# Nanobody design review: prefoldin subunit 1

The target is prefoldin subunit 1 from Chlorellaceae.

Target sequence: MAEEEKRQIARTLKQEYDEKQARLRNLEQQKRAVEASLRRAAFTAAQLDEMPEDVRTYRAVGKAYFLQPKSAIMGHLEEAVRGSDGELKKLSSSREALAKAADSLRGELTEVVASLRRG

Starting nanobody, numbered sequentially rather than by an antibody scheme: QVQLVESGGGLVQPGGSLRLSCAASGSDFSIVSMGWYRQAPGKQRELVAHISSGGSTKYADSVKGRFTISRDNAKNTVYLQMNSLKPEDTAVYYCNEQLNVKFRLLGRSRTVNLSWGQGTQVTVSS

Modelled complex:
């Protein structure tokens, strides 16, 4: 009777734990993608910064390229860097909260399983 | 995609030495700044040592004279030589890559944190 209630609790905790672990894997993947975009934007800006102001630069808009001044391209790159920094901050906060929740569930599950093995 | 891989951590006695390495897979190592940070349990991550692309170094007061940061751009690697280790140096040590971008037309400078390593444990205990 008490053992069956504990088994049911354990199954519920395991399911919740697995769902949070899957979400953590997704968040890590999203973080890596944003980090790659940030790196590309930052390095492009650093390289462009060393070029003359009259260098011909093009911006991709969909599948087309449009001539734009270096300063406009630098502005777009700065916005991309700022946006990526903000997104990483949000993703990191979400990951931390989710990791704490998963760790709490793991602890509860461990205790219930240990209780079943003693009984 | 860039990875930073730390190595060289471990368990040492007080007064001992360790040398940490951080290998970066990336083509532009010569223009980035590198740093070592550490985080003890329950504490915030703090700067330990920093080396600019030009080789200028900075250290936290708590490690000056004991730790030396250096870089080998040919190997895309940064090192932290840690001497005279103390129990308070116990922490996970992280490698970090940064890039400073100047937007000349707007007069702005932005330091961008590019990458962090996964960390290597250093434990100083009798």
């Amino acid at each position: 009777m008490a053992e069956e209630e504990k088994r049911q609790i354990a199954r519920t905790l395991k399911q919740e734990y697995d769902e949070k672990q899957a979400r953590l894997r997704n968040l890590e993947q999203q973080k890596r993608a944003v980090e790659a975009s940030l790196r590309r934007a930052a390095f492009t800006a650093a390289q462009l910064d060393e070029m003359p102001e009259d260098v011909r630069t093009y911006r991709a808009v969909g599948k087309a390229y449009f001539l734009q001044p270096k300063s406009a391209i630098m502005g777009h790159l700065e916005e991309a860097v700022r946006g990526s920094d903000g997104e990483l901050k949000k993703l990191s906060s979400s990951r931390e909260a989710l990791a704490k929740a998963a760790d709490s569930l793991r602890g509860e599950l461990t205790e219930v399983v240990a209780s079943l093995r003693r009984g | 995609q860039v990875q930073l891989v730390e190595s060289g951590g471990g368990l040492v006695q007080p007064g001992g030495s360790l040398r940490l390495s951080c290998a970066a897979s990336g083509s532009d190592f010569s223009i980035v700044s590198m740093g070592w940070y550490r985080q003890a349990p329950g504490k915030q991550r703090e700067l330990v040592a920093h080396i600019s692309s030009g080789g200028s170094t900075k250290y936290a007061d708590s490690v000056k004279g004991r730790f030396t940061i250096s870089r080998d751009n040919a190997k895309n690697t940064v090192y932290l030589q840690m001497n005279s280790l103390k129990p308070e140096d116990t922490a996970v040590y992280y490698c970090n890559e940064q890039l400073n971008v100047k937007f000349r037309l707007l007069g702005r400078s932005r330091t961008v944190n590019l990458s962090w390593g996964q960390g290597t444990q250093v434990t100083v205990s009798s």

All structures and binding effects here are model predictions, and experiments might show something different.

## Design 1: L114G

Binder L114, in the CDR3 loop, rests against target R39 and F43. If L114G is made, the binder is predicted to bind the target worse. The model finds no reliable placement for this variant. Glycine removes the side chain and loosens the backbone, so lost packing is a likely cause. The starting nanobody remains the template.

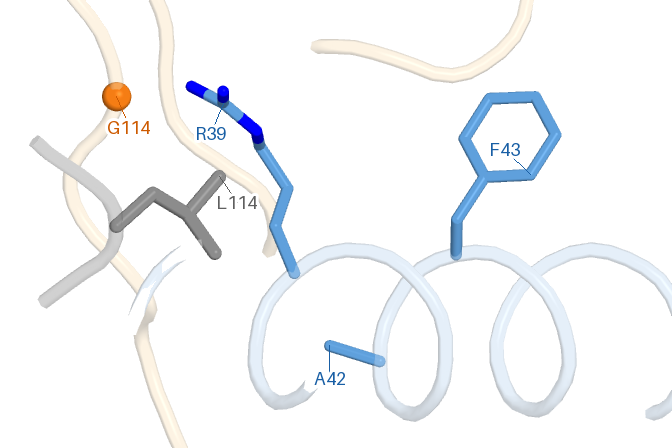
L114G beside target R39, A42 and F43, with the old side chain gray, the new one orange and target residues blue. Throughout, dashed lines are the polar contacts of just the one model drawn; a bond that most other predictions lack is treated as absent in the text.

## Design 2: D28S

Binder D28, in CDR1, lies against target F43. Variant D28S has about the same predicted affinity as the template. Serine keeps the F43 contact, and binder R110 now packs against target R82. A small polar residue seems sufficient at position 28, even without a negative charge. The template keeps D28.

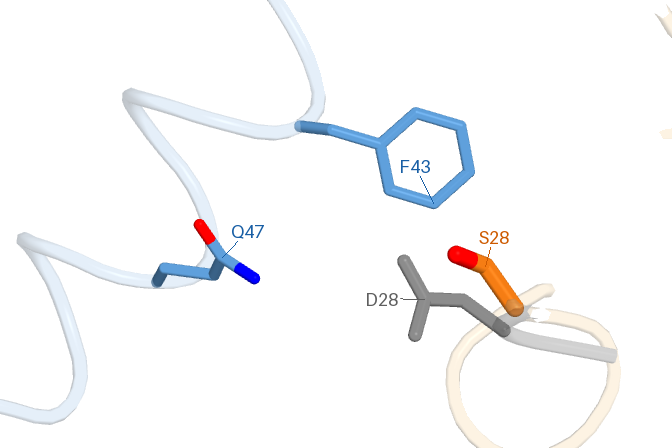
D28S with target F43 and Q47.

## Design 3: V101P

Binder V101, in CDR3, touches target A45. Here V101P keeps predicted binding steady. Proline also meets A45, and the backbone of binder K102 gains a hydrogen bond to target D49. The small alanine surface appears to accept either compact nonpolar residue, and the added bond brings no clear benefit. The mutation is not carried forward.

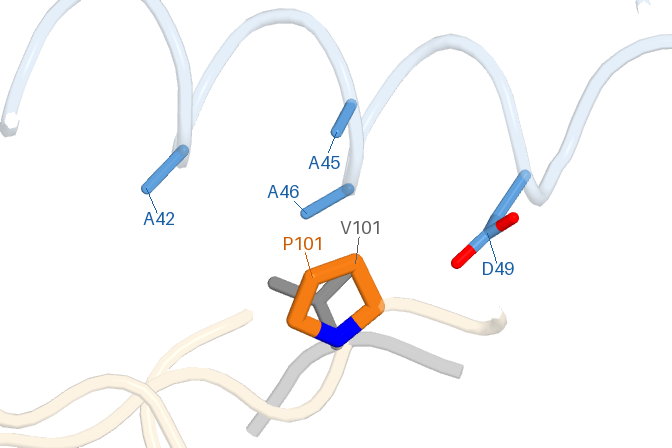
V101P with target A42, A45, A46 and D49.

## Design 4: F103I

The ring of binder F103, in CDR3, sits among target A45, M74 and E78. With F103I, the binder is expected to bind worse. No dependable complex emerges, so the new contacts are unknown. Isoleucine is still hydrophobic, but probably lacks the reach to bridge these helical segments. The template keeps F103.

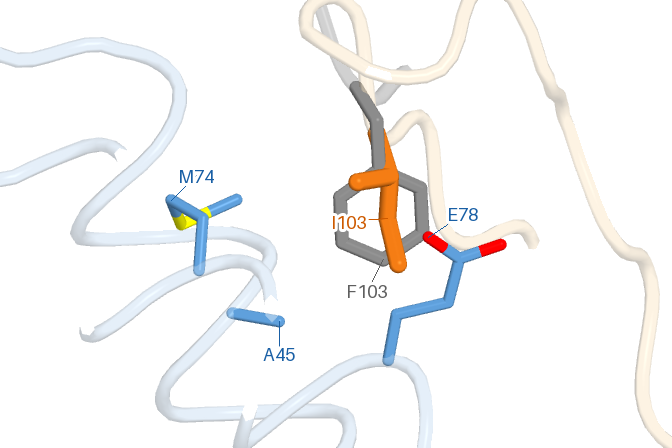
F103I with target A45, M74 and E78.

## Design 5: K102R and T111P

In the binder's CDR3, K102 only grazes target D49 and M74, while T111 has no consistent partner. The variant with K102R and T111P shows a predicted affinity gain. R102 forms a salt bridge with D49, and P111 stays off the target. Arginine may pair more readily with the carboxylate, and proline may stiffen the loop, but this design cannot separate their effects. Both enter the template.

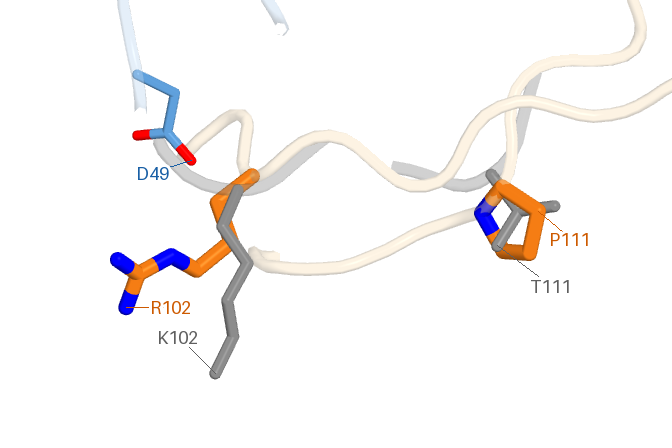
K102R and T111P with target D49.

## Design 6: F103V

In the new template, binder F103 contacts target A45, M74, L77, E78 and V81. Here F103V lowers predicted binding. The model cannot settle on a bound arrangement. As with isoleucine, a short branched side chain probably covers too little of this broad, largely nonpolar patch. The template is unchanged.

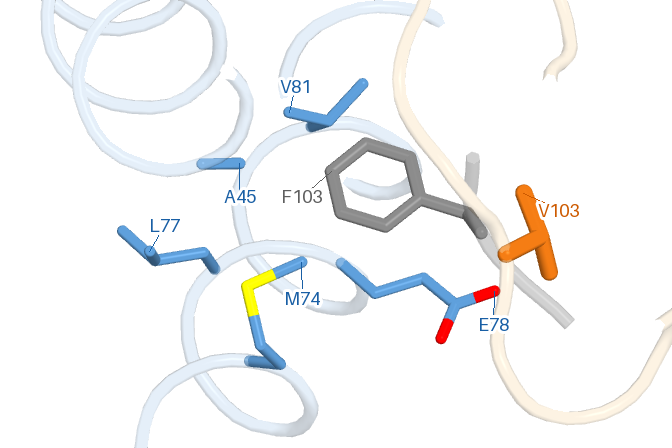
F103V with target A45, M74, L77, E78 and V81.

## Design 7: L99V and S115L

In CDR3, binder L99 nestles against target A42, F43 and A46, and binder S115 hydrogen-bonds to target R39. If L99V and S115L are made together, predicted binding is worse. The resulting complex is too uncertain to read. Valine shortens a packing side chain and leucine removes a hydroxyl, so either could be responsible. Neither is kept.

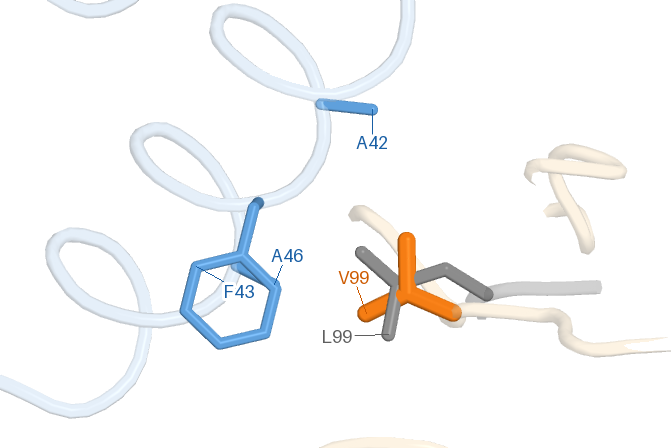
L99V with target A42, F43 and A46.

## Design 8: R104Y and L106T

In CDR3, binder R104 brushes target E78, while binder L106 packs against E78 and makes a backbone hydrogen bond to it. Combining R104Y and L106T leaves predicted affinity about level.

Y104 hydrogen-bonds to target E53 and lies against E53, K70, S71 and M74, and binder L105 picks up target G75. T106 only skims target E78 and R82. Gains around the tyrosine may offset the lost hold on E78. The template takes neither mutation.

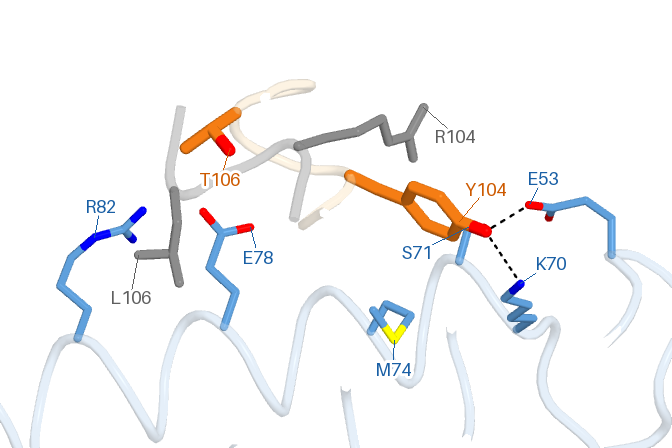
R104Y and L106T, with the old binder laid onto the new pose, beside target E53, K70, S71, M74, E78 and R82.

## Design 9: L114I

Binder L114 leans on target F43 in this template. Here L114I lowers computed binding. Isoleucine touches both target R39 and F43, so lost contacts do not explain the result. Since glycine also does worse, the site may favor the particular shape of leucine, which branches farther from the backbone than isoleucine. L114 stays.

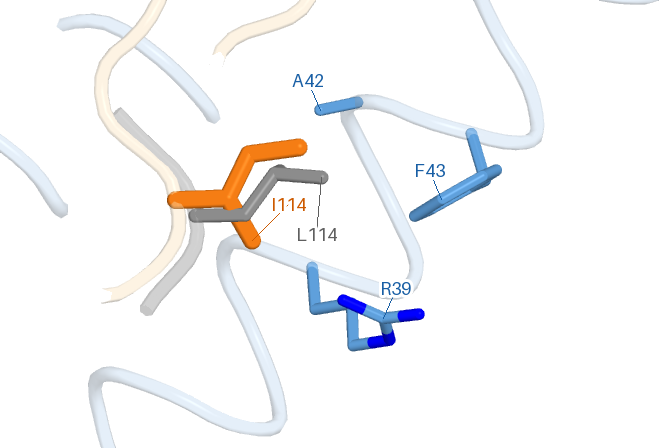
L114I with target R39, A42 and F43.

## Design 10: I31K

Binder I31, in CDR1, packs against target F43. If I31K is made, the binder is predicted to bind better. K31 has no persistent target contact in this model, and binder V32 also loses its contact with F43, so the contacts do not account for the gain. Lysine may simply suit a partly exposed position. I31K joins the template.

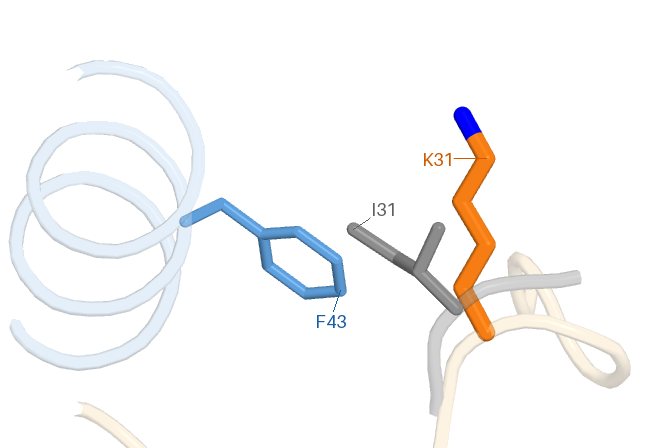
I31K with target F43.

## Design 11: V101I

Binder V101 now covers target A45 and A46. Variant V101I is on a par with the template in predicted affinity. Isoleucine touches target A42 and A45, and binder R104 gains a salt bridge with target E53. Together with the proline result, this suggests that the alanine-rich surface tolerates several nonpolar shapes. The template retains V101.

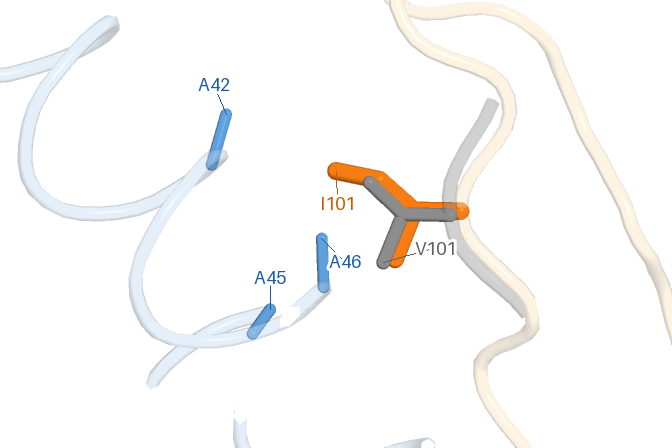
V101I with target A42, A45 and A46.

## Design 12: D28L

Binder D28 still sits against target F43. Here D28L lowers predicted binding sharply. The model yields no trustworthy pose. Leucine might seem a natural partner for an aromatic ring, but serine's tolerance in an earlier template suggests that this position needs something small or polar, perhaps to preserve the shape or solvation of CDR1. D28 stays.

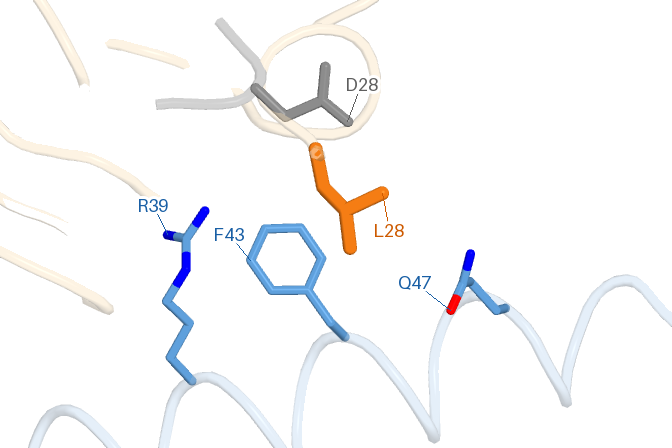
D28L with target R39, F43 and Q47.

## Design 13: L105P

Binder L105, in CDR3, makes only glancing contact with target E78. With L105P, the binder is expected to bind better. Proline itself just brushes target E53, but its neighbors shift: binder R102 and R104 gain salt bridges with target D49 and E78, respectively, while binder F103 loses target M74. Proline probably acts by restricting the loop to a favorable shape. L105P enters the template.

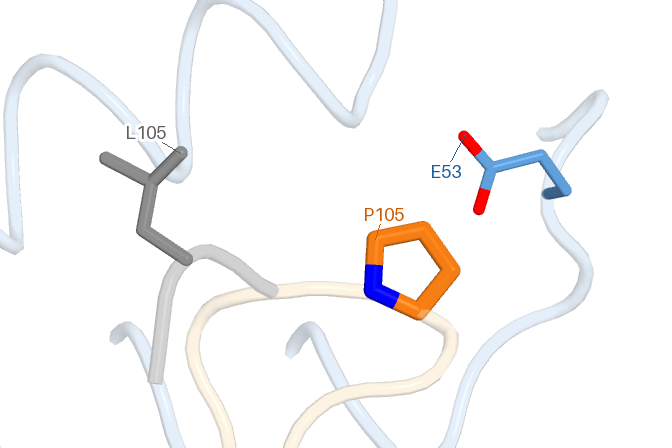
L105P, with the old binder laid onto the new pose, beside target E53.

## Design 14: K31I and F103M

In this template binder K31 touches target F43, and binder F103 contacts target A45, L77, E78 and V81. The variant with K31I and F103M shows a predicted affinity loss. I31 keeps F43, while M103 keeps A45, E78 and V81 but misses L77. Undoing the earlier lysine gain and removing the aromatic ring are both plausible causes. Neither mutation is kept.

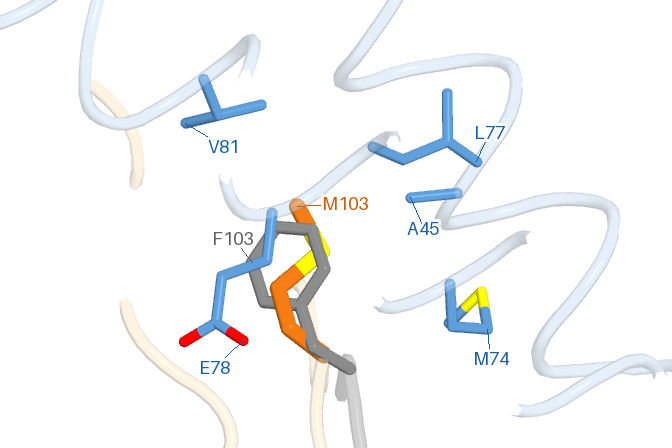
F103M with target A45, M74, L77, E78 and V81.

## Design 15: G26D and F103I

Binder G26, in CDR1, has no regular target contact, whereas binder F103 spans target A45, L77, E78 and V81. Here G26D with F103I greatly lowers predicted binding. D26 forms a salt bridge with target R39, but I103 retains only E78. The lost nonpolar packing fits the earlier F103I result, although replacing a flexible glycine may add its own cost. The template is unchanged.

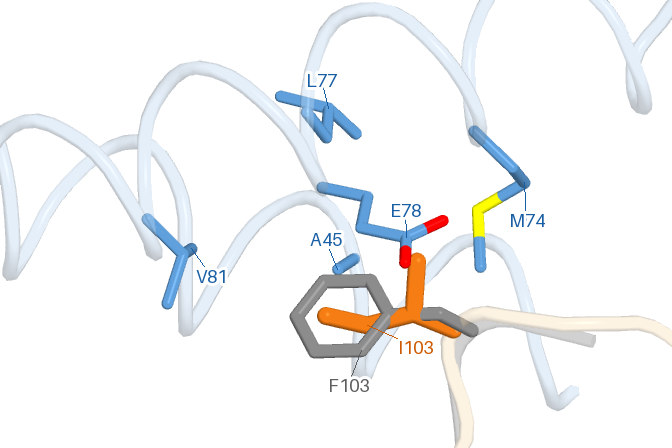
F103I with target A45, M74, L77, E78 and V81.

## Design 16: R102K and P105L

Binder R102 packs against target D49 and forms a salt bridge with it, and binder P105 lightly touches target E53. If R102K and P105L are made, the binder is predicted to bind worse.

K102 only grazes target D49 and M74. L105 packs against target E78, which loses its salt bridge with binder R104. Binder V101 and F103 regain target A46 and M74, respectively. The loop appears to relax toward its earlier arrangement, though the pair alone cannot show which mutation matters. Both are set aside.

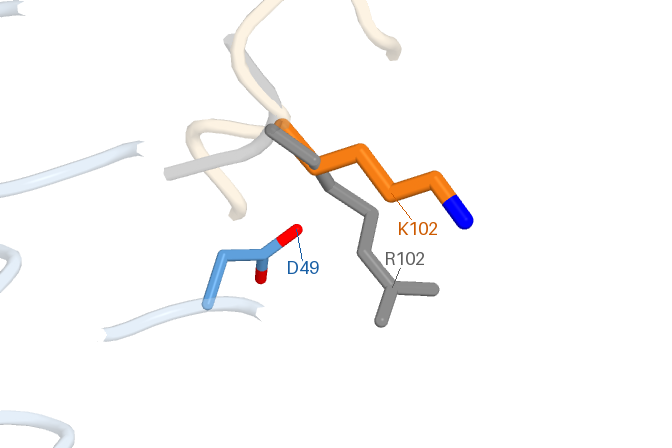
R102K with target D49.

## Design 17: E97D and F103Y

Binder E97, in CDR3, forms a salt bridge with target R39, and binder F103 lies across target A45, L77, E78 and V81. The variant with E97D and F103Y roughly matches the template's predicted affinity. D97 preserves the bridge, and Y103 touches A45 and E78 but neither L77 nor V81. Keeping the charge and the ring may be enough, although opposing effects could also cancel. Neither is carried forward.

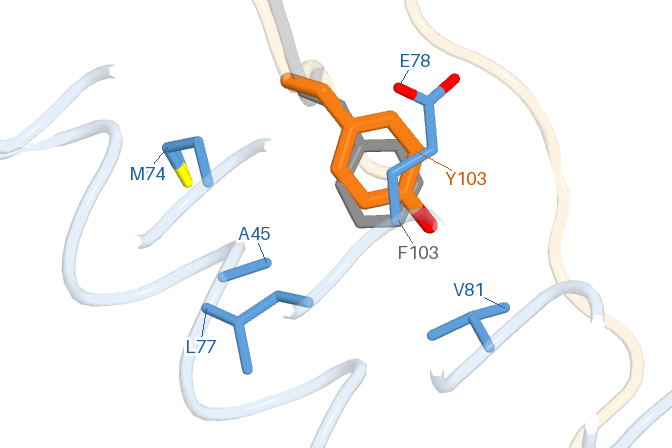
F103Y with target A45, M74, L77, E78 and V81.

## Design 18: R102K

Binder R102, the salt-bridge partner of target D49, now changes alone. Here R102K keeps modelled binding steady. Lysine loses the bridge and makes only faint contact with target D49 and M74, so the bridge seems dispensable in this template. That points to P105L as the main cause of the loss in design 16, and cautions against crediting arginine for design 5. The template keeps R102.

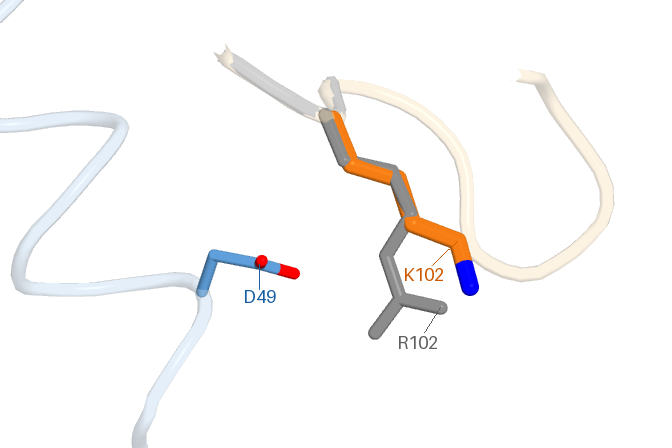
R102K with target D49.

## The resulting nanobody

The best overall is design 13, which carries I31K, K102R, L105P and T111P. Its predicted binding is far better than that of the starting nanobody, and its interface is modelled with moderate confidence.

Final sequence: QVQLVESGGGLVQPGGSLRLSCAASGSDFSKVSMGWYRQAPGKQRELVAHISSGGSTKYADSVKGRFTISRDNAKNTVYLQMNSLKPEDTAVYYCNEQLNVRFRPLGRSRPVNLSWGQGTQVTVSS

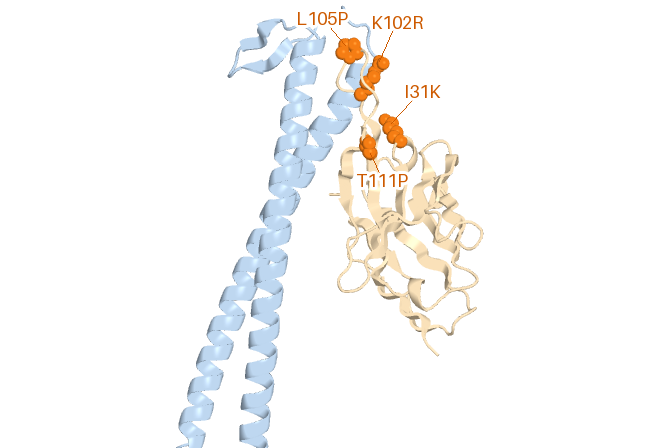
The whole final complex, with the target pale blue, the binder pale orange and side chains that differ from the start as orange spheres.

## What this target wants from a binder

The predictions favor nonpolar packing on two helical patches. Target A45, L77, E78 and V81 call for an aromatic residue at binder position 103: phenylalanine, or possibly tyrosine, which is tested only alongside E97D. Around target F43, they favor leucine at binder 114 and probably at 99, although L99 is never changed alone. Between these patches, binder 101 accepts valine, proline or isoleucine.

In CDR1, the predictions favor a small polar residue at 28 and lysine over isoleucine at 31. In CDR3, they favor proline at 105, apparently for loop shape, and support keeping R102 and P111, whose benefit is seen only as a pair. An acidic residue at binder 97 pairs with target R39, and binder R104 with target E78, but neither bridge is shown to be essential.

The changes to avoid, on these predictions, are isoleucine or valine at binder 103, glycine or isoleucine at 114, and leucine at 28. An added salt bridge or hydrogen bond is not by itself a sign of better predicted binding, especially when the packing at 103 is lost.